The surface this nanobody covers is mostly loop, a cysteine-rich patch together with the tail of the chain, on a DUF1272 domain-containing protein from Mycobacterium. All structures and binding effects here are model predictions, and experiments could show something different.

Target: MRPNCECCDVDLPPASTEPMICTYECTYCRRCIDGHLPGVCPNCGGNLCRRPIRPAVLLDRNPPSPQRIHAATPCPLR

Starting nanobody: QVQLVESGGGLVQPGGSLRLSCAASRSDVIFVYMGWYRQAPGKERESVASHHRYGPTGYADSVKGRFTISRDNAKNTVYLQMNSLKPEDTAVYYCTTKERGEPGYSWGQGTQVTVSS

Predicted complex (target, then binder):
């Protein structure tokens, strides 16, 4: 589970229902992805699915990755 | 690993044009994202242009209408055509890429663009 949007680097907390992911786990917030190609990963061309919610009781031992991966430039946004 | 080679920078007068190139060292690399950013001395890094393989092309407001990103799939190279250059475009320009299936991004060494009379 990645901690941030790959496009804008905004935090995506584990309980959020907003994150979208592709088959390679590229992770996007709704703001970055909705305006251009709804439901399609700009990197792989595959579909985007809502990121699964990790139950809160599991987070202490299984936190999100600490590694923030993001583009040096914003994704194609408005 | 993949190395990115940037070229085409230099000194140009205001109103002039330059074309930057970013080429991969391997011919079999599949990039799903290629972008340009710039950094002037004492300033934060600024995004300039982006090109996603399966997404739209984007530009910073400060360069819209003057800069054009393009790609040559046969050469696995991305370009940044910069027209109507202004002194505020002076910066080191960096290419960045994302390879298919890789979580991280690669960065070039940068090329200096100087716009001055």
């Amino acid at each position: 589970m990645r901690p941030n949007c790959e496009c804008c680097d905004v935090d995506l907390p584990p309980a959020s229902t907003e994150p979208m992911i592709c088959t390679y786990e590229c992770t996007y917030c709704r703001r970055c992805i909705d305006g251009h190609l709804p439901g399609v990963c700009p990197n792989c061309g595959g579909n985007l699915c809502r990121r699964p919610i990790r139950p809160a009781v599991l987070l202490d031992r299984n936190p999100p990755s600490p590694q923030r991966i993001h583009a040096a430039t914003p994704c194609p946004l408005r | 690993q993949v190395q990115l080679v940037e070229s085409g920078g230099g000194l140009v007068q205001p109103g002039g044009s330059l074309r930057l190139s970013c080429a991969a060292s391997r011919s079999d690399v599949i990039f799903v994202y290629m972008g340009w950013y710039r950094q002037a001395p004492g300033k934060e890094r600024e995004s300039v242009a982006s090109h996603h393989r399966y997404g739209p092309t984007g530009y910073a407001d400060s360069v819209k209408g003057r800069f054009t990103i393009s790609r040559d799939n046969a050469k696995n190279t991305v370009y940044l055509q910069m027209n109507s250059l202004k002194p505020e475009d002076t910066a080191v320009y960096y290419c960045t890429t994302k390879e298919r299936g890789e979580p991280g991004y690669s960065w070039g060494q940068g090329t200096q663009v100087t716009v001055s009379s």

Numbering runs sequentially along each chain, not by an antibody scheme. Mutated residues are always the binder's, and the partners they touch are the target's. The starting nanobody serves as the first lead.

The first design has alanine in place of Val32 in CDR1, which rests on target Asn43, and phenylalanine in place of His52 in CDR2, which meets Pro42 and Cys75. With both in place, the binder is predicted to bind worse. No reliable pose emerges to show why.

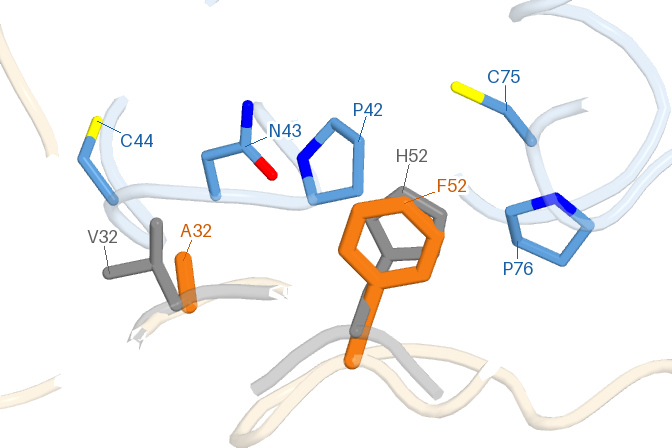
Phe52 and Ala32, overlaid on the earlier pose near target Pro42, Asn43 and Cys75, with old side chains gray, new ones orange and target residues blue. The close-ups each come from a single predicted structure, whose polar contacts are dashed; a bond that most other predictions lack is treated as absent in the text.

The next design pairs Ala32 with aspartate in place of Tyr33, which lies against target Ala71 and hydrogen-bonds to Thr73. This variant is predicted to bind worse than the current lead. Its pose is uncertain, though both mutations remove nonpolar surface.

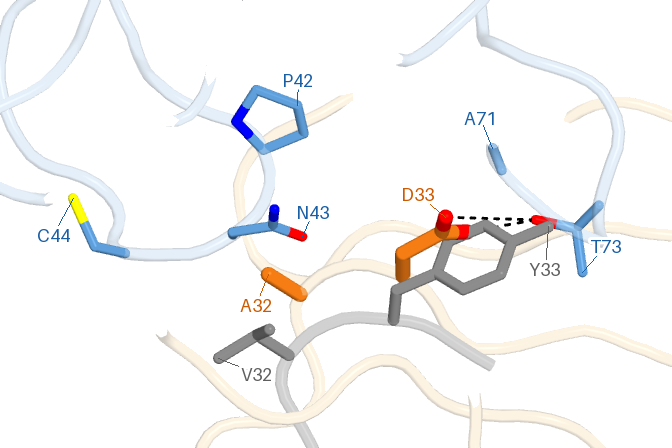
Asp33 and Ala32 near target Asn43, Ala71 and Thr73.

Glycine in place of Tyr33 comes with lysine in place of Arg53, which grazes target Pro42 and Asn43, and leucine in place of Thr96, which grazes Ala72. Predicted affinity falls. Without a dependable pose, no single mutation can be blamed.

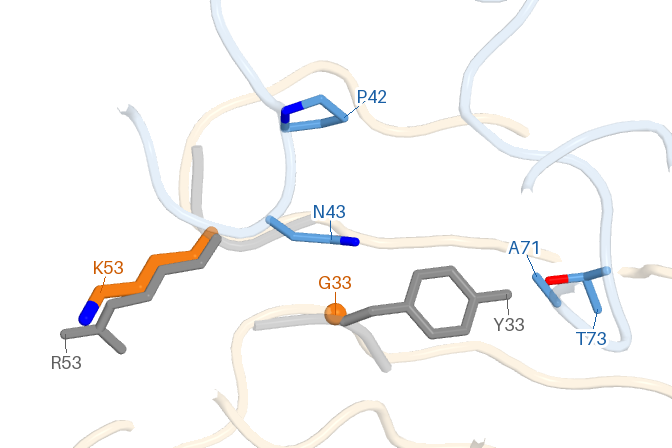
Gly33 and Lys53, overlaid near target Pro42, Asn43, Ala71 and Thr73.

Aspartate in place of Tyr33 is then tested alone, removing the ring beside target Ala71. It is expected to disfavor complex formation. The pose is unresolved, but in this background aspartate apparently cannot make up for tyrosine's contacts.

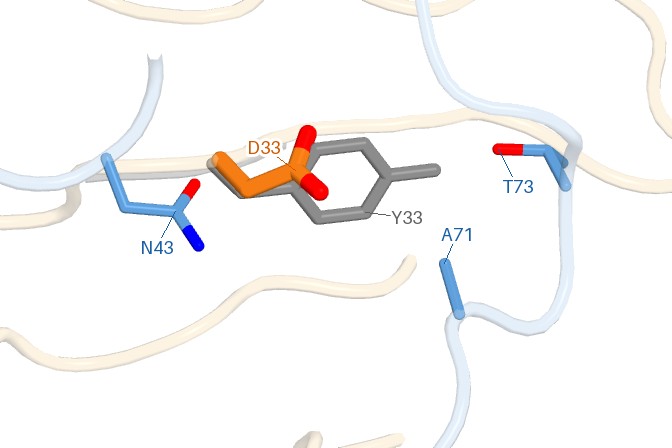
Asp33, overlaid near target Asn43, Ala71 and Thr73.

Another design has aspartate in place of Val32, threonine in place of Tyr54 and arginine in place of Lys98. Tyr54 covers target Pro42 through Gly45, while Lys98 forms a salt bridge with Glu6. When you put these in, modelled affinity falls. No firm pose results, though losing the broad tyrosine ring is one possible cause.

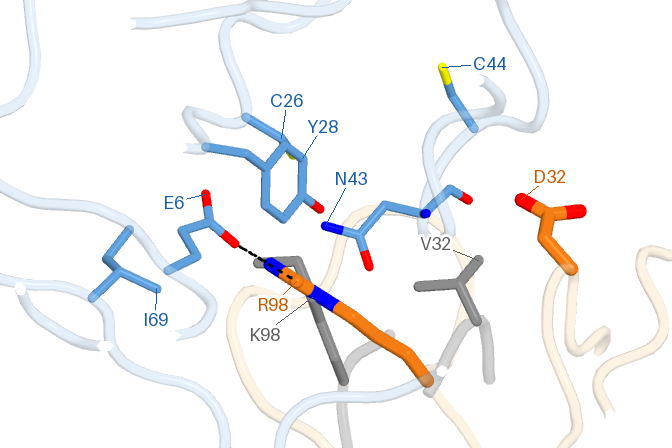
Arg98 and Asp32 near target Glu6, Asn43 and Ile69.

Next come arginine in place of Ser50, which brushes the target's tail, serine in place of Thr57, which has no steady partner, and phenylalanine in place of Tyr105, which hydrogen-bonds to Glu6 and lies along Ile69 through Ala71. The binder is expected to bind about the same, and the lead stands. With the pose uncertain, opposing effects could be hidden.

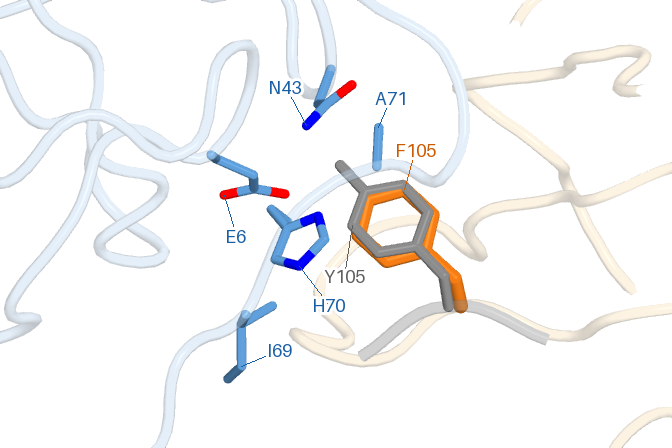
Phe105, overlaid near target Glu6, Ile69, His70 and Ala71.

Alanine in place of Pro56, which touches target His36 and Pro76, accompanies lysine in place of Pro103, which touches Ile69. The prediction has this variant binding worse. It has no trustworthy pose, but removing prolines may loosen both loops.

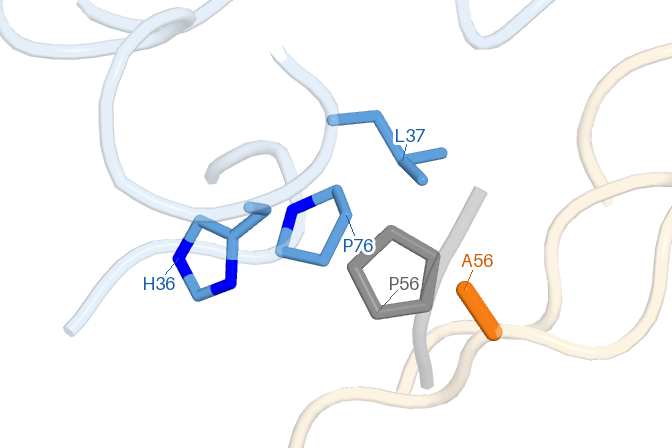
Ala56, overlaid near target His36, Leu37 and Pro76.

Three earlier mutations now meet: alanine in place of Val32, aspartate in place of Tyr33 and phenylalanine in place of His52, where the old residues touch target Asn43, Ala71 and Pro42, among others. Predicted affinity rises, and this becomes the current lead. The pose shifts, Asp33 makes a backbone hydrogen bond with Asn43, and Phe52 settles among Cys7, Tyr28, Pro42, Ala71, Pro76 and Leu77, a largely nonpolar site suited to its ring. Since Ala32 lost ground with either partner alone, Asp33 and Phe52 seem interdependent, perhaps because the smaller aspartate lets the ring seat.

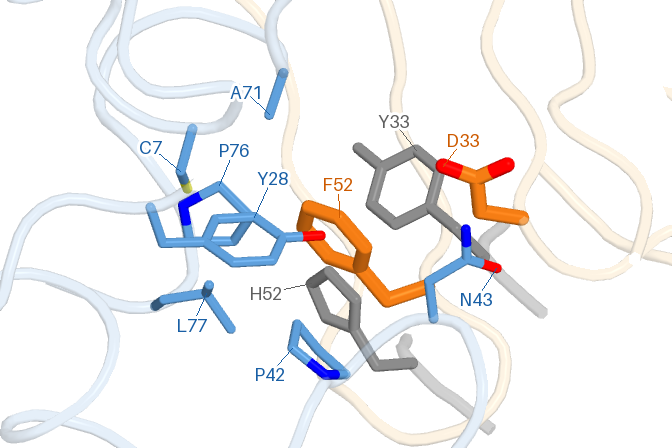
Phe52 and Asp33 among target Cys7, Tyr28, Pro42, Asn43 and Ala71.

From this lead, leucine in place of Phe52 alters that ring, and alanine in place of Arg53 trims a side chain skimming target Pro42 and Asn43. The pair is predicted to disfavor complex formation strongly. No reliable pose remains. Leucine may fill the site poorly, although its effect is not isolated.

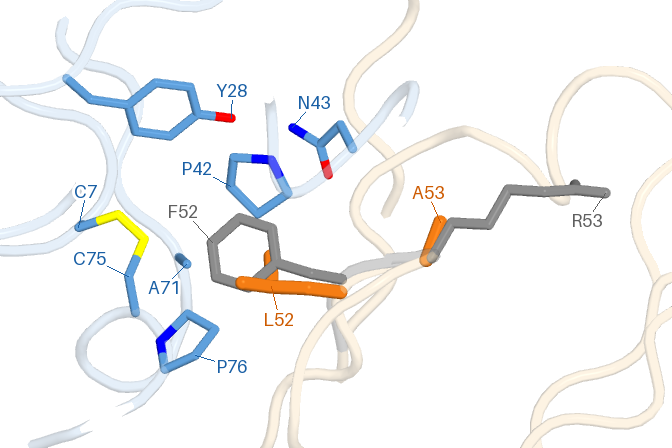
Leu52 and Ala53 near target Tyr28, Pro42 and Asn43.

Alanine in place of Tyr59 changes a CDR2 residue that only brushes target Ala72 through Pro74. When you put it in, expected affinity falls sharply and the pose becomes uncertain. Such light contacts do not explain the loss; the ring may support the nanobody's own structure.

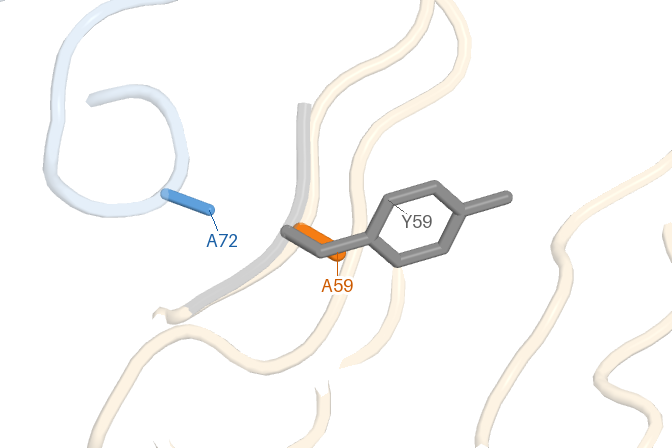
Ala59, overlaid near target Ala72.

In CDR3, arginine in place of Lys98 joins leucine in place of Arg100. Lys98 pairs with target Glu6 but sits near the like-charged Arg2, and Arg100 leans on Tyr24. The binder is predicted to bind better, and both mutations carry forward. In a shifted pose, Arg98 keeps the salt bridge, lies clear of Arg2 and touches Ile69, while Leu100 covers Tyr24 and Cys44. Less repulsion and better nonpolar packing could each contribute.

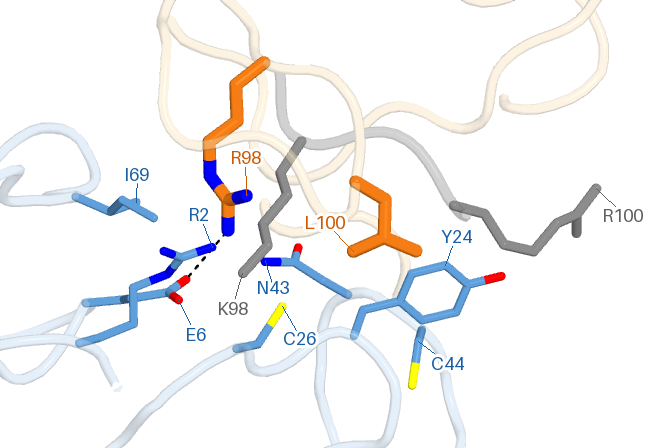
Arg98 and Leu100 near target Arg2, Glu6, Tyr24, Cys44 and Ile69.

Lysine in place of Asp33 reverses the charge of a residue contacting target Asn43 and Ala71. This variant is computed to bind better, so it becomes the current lead. Lys33 hydrogen-bonds to Thr73 and the Pro74 backbone, and binder Ser50 also engages Pro74. This grip on the tail probably outweighs the backbone bonds that binder Arg53 loses.

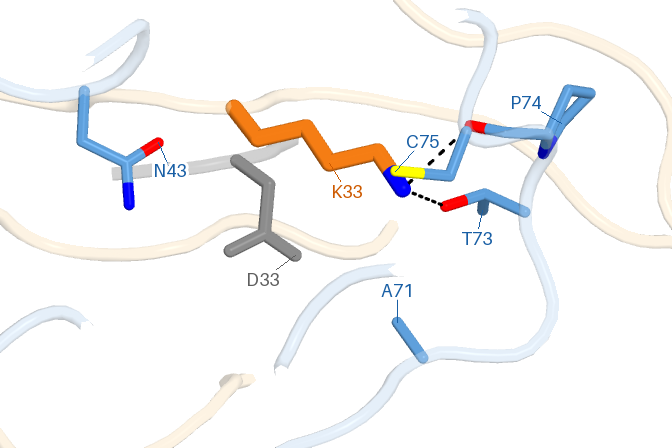
Lys33 near target Asn43, Thr73 and Pro74.

Isoleucine goes in place of both Ser50, which is bonded to the target's Pro74 backbone, and Leu100, which touches Tyr24, Asn43 and Cys44. Predicted affinity falls steeply. Ile100 retains Tyr24 and Cys44, but Ile50 only skims Ala71 and Ala72, and Lys33 loses its bonds to the tail. Disruption of that polar network is the likelier cause, though neither mutation is tested alone.

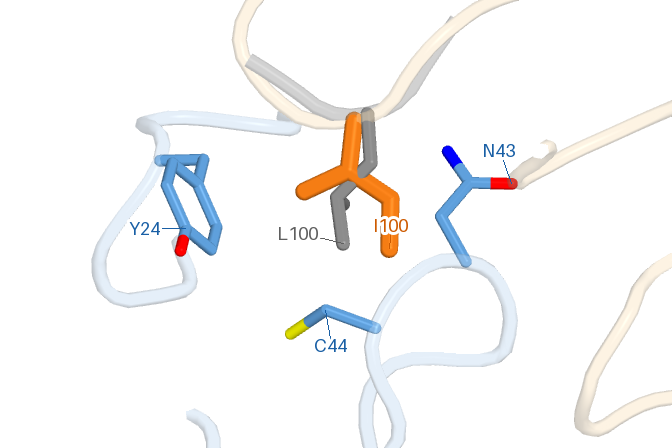
Ile100 beside target Tyr24, Asn43 and Cys44.

Threonine in place of Pro103 alters a residue whose backbone hydrogen-bonds to target Gln67. It is expected to leave complex formation about unchanged, and the lead keeps proline. Thr103 adds a bond to Gln67 and touches Arg2, a reminder that extra contacts need not pay.

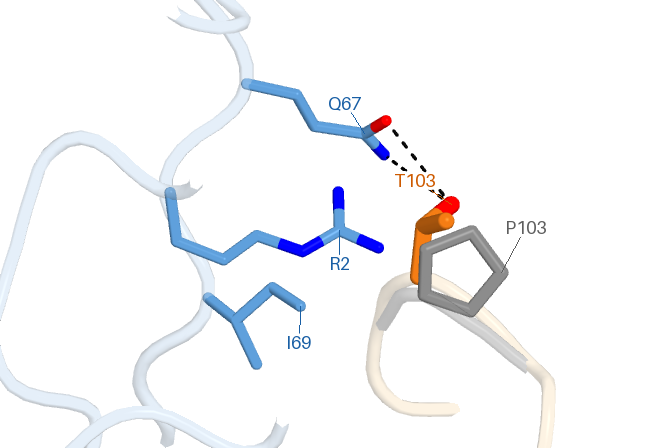
Thr103 near target Arg2, Gln67 and Ile69.

Aspartate in place of Lys33, which bonds to target Thr73 and Pro74, comes with isoleucine in place of Thr57, which grazes Pro76. When you put both in, predicted affinity rises, and this becomes the current lead. Asp33 regains Asn43 and Ala71 despite the like-charged Glu6 nearby, and binder Ser50 moves toward Ala72 and Thr73. Only Ile57 separates this design from the earlier lead that introduced Leu100, so it appears responsible, although its faint contact with Pro76 does not explain why.

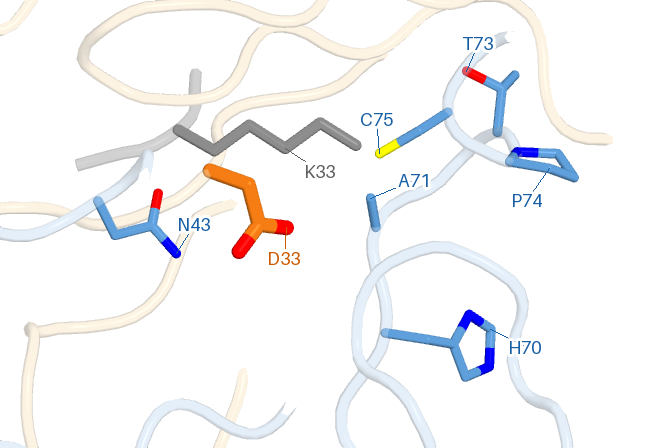
Asp33 near target Asn43, Ala71, Thr73 and Pro74.

Phenylalanine in place of Tyr105, this time alone, removes the hydroxyl from a residue that rests on target Ile69 and His70 and hydrogen-bonds to the His70 backbone. The binder is predicted to bind worse. Phe105 keeps only Ile69, suggesting that the hydroxyl matters in this pose, whereas the earlier neutral result involved another background and other mutations.

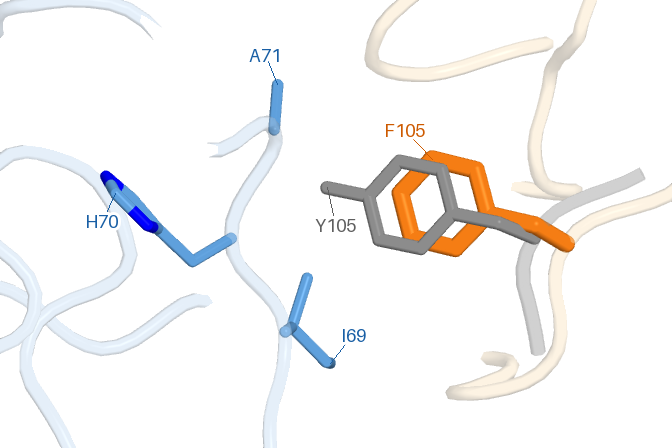
Phe105 beside target Ile69, His70 and Ala71.

The best design overall carries Ala32, Asp33, Phe52, Ile57, Arg98 and Leu100. It is predicted to bind far better than the start, with moderate confidence in the modelled interface.

Final nanobody: QVQLVESGGGLVQPGGSLRLSCAASRSDVIFADMGWYRQAPGKERESVASHFRYGPIGYADSVKGRFTISRDNAKNTVYLQMNSLKPEDTAVYYCTTRELGEPGYSWGQGTQVTVSS

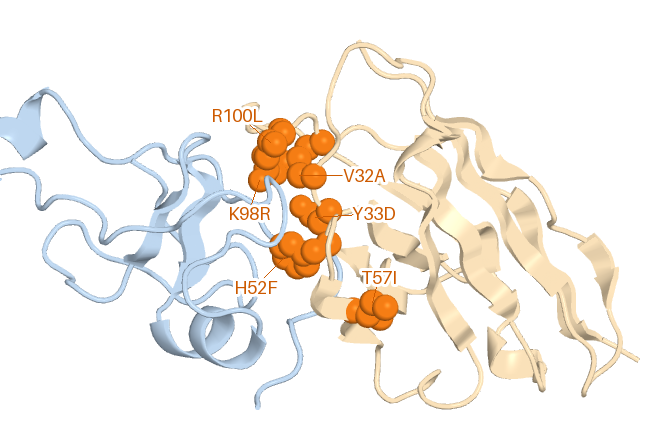
The final complex, with the target pale blue, the binder pale orange and side chains that differ from the start as orange spheres.

The predictions favor an aromatic ring at binder position 52, against target Cys7, Tyr28 and Pro42, provided position 33 changes with it. Aspartate and lysine both serve at 33 once Phe52 is present, so charge there seems secondary. Binder Arg53 and Tyr54 hold the target's Pro42 to Gly45 loop through backbone bonds and packing. In CDR3, the favored arrangement is a positive residue at 98 facing target Glu6, leucine at 100 over Tyr24 and Cys44, and tyrosine at 105 bonded to the His70 backbone. Along the tail, the models favor small, polar Ser50, with isoleucine at 57 and Tyr59 retained. They argue against shrinking Phe52 together with Arg53, pairing isoleucines at 50 and 100, stripping the Tyr105 hydroxyl, or replacing Tyr59 with alanine merely because it makes little contact.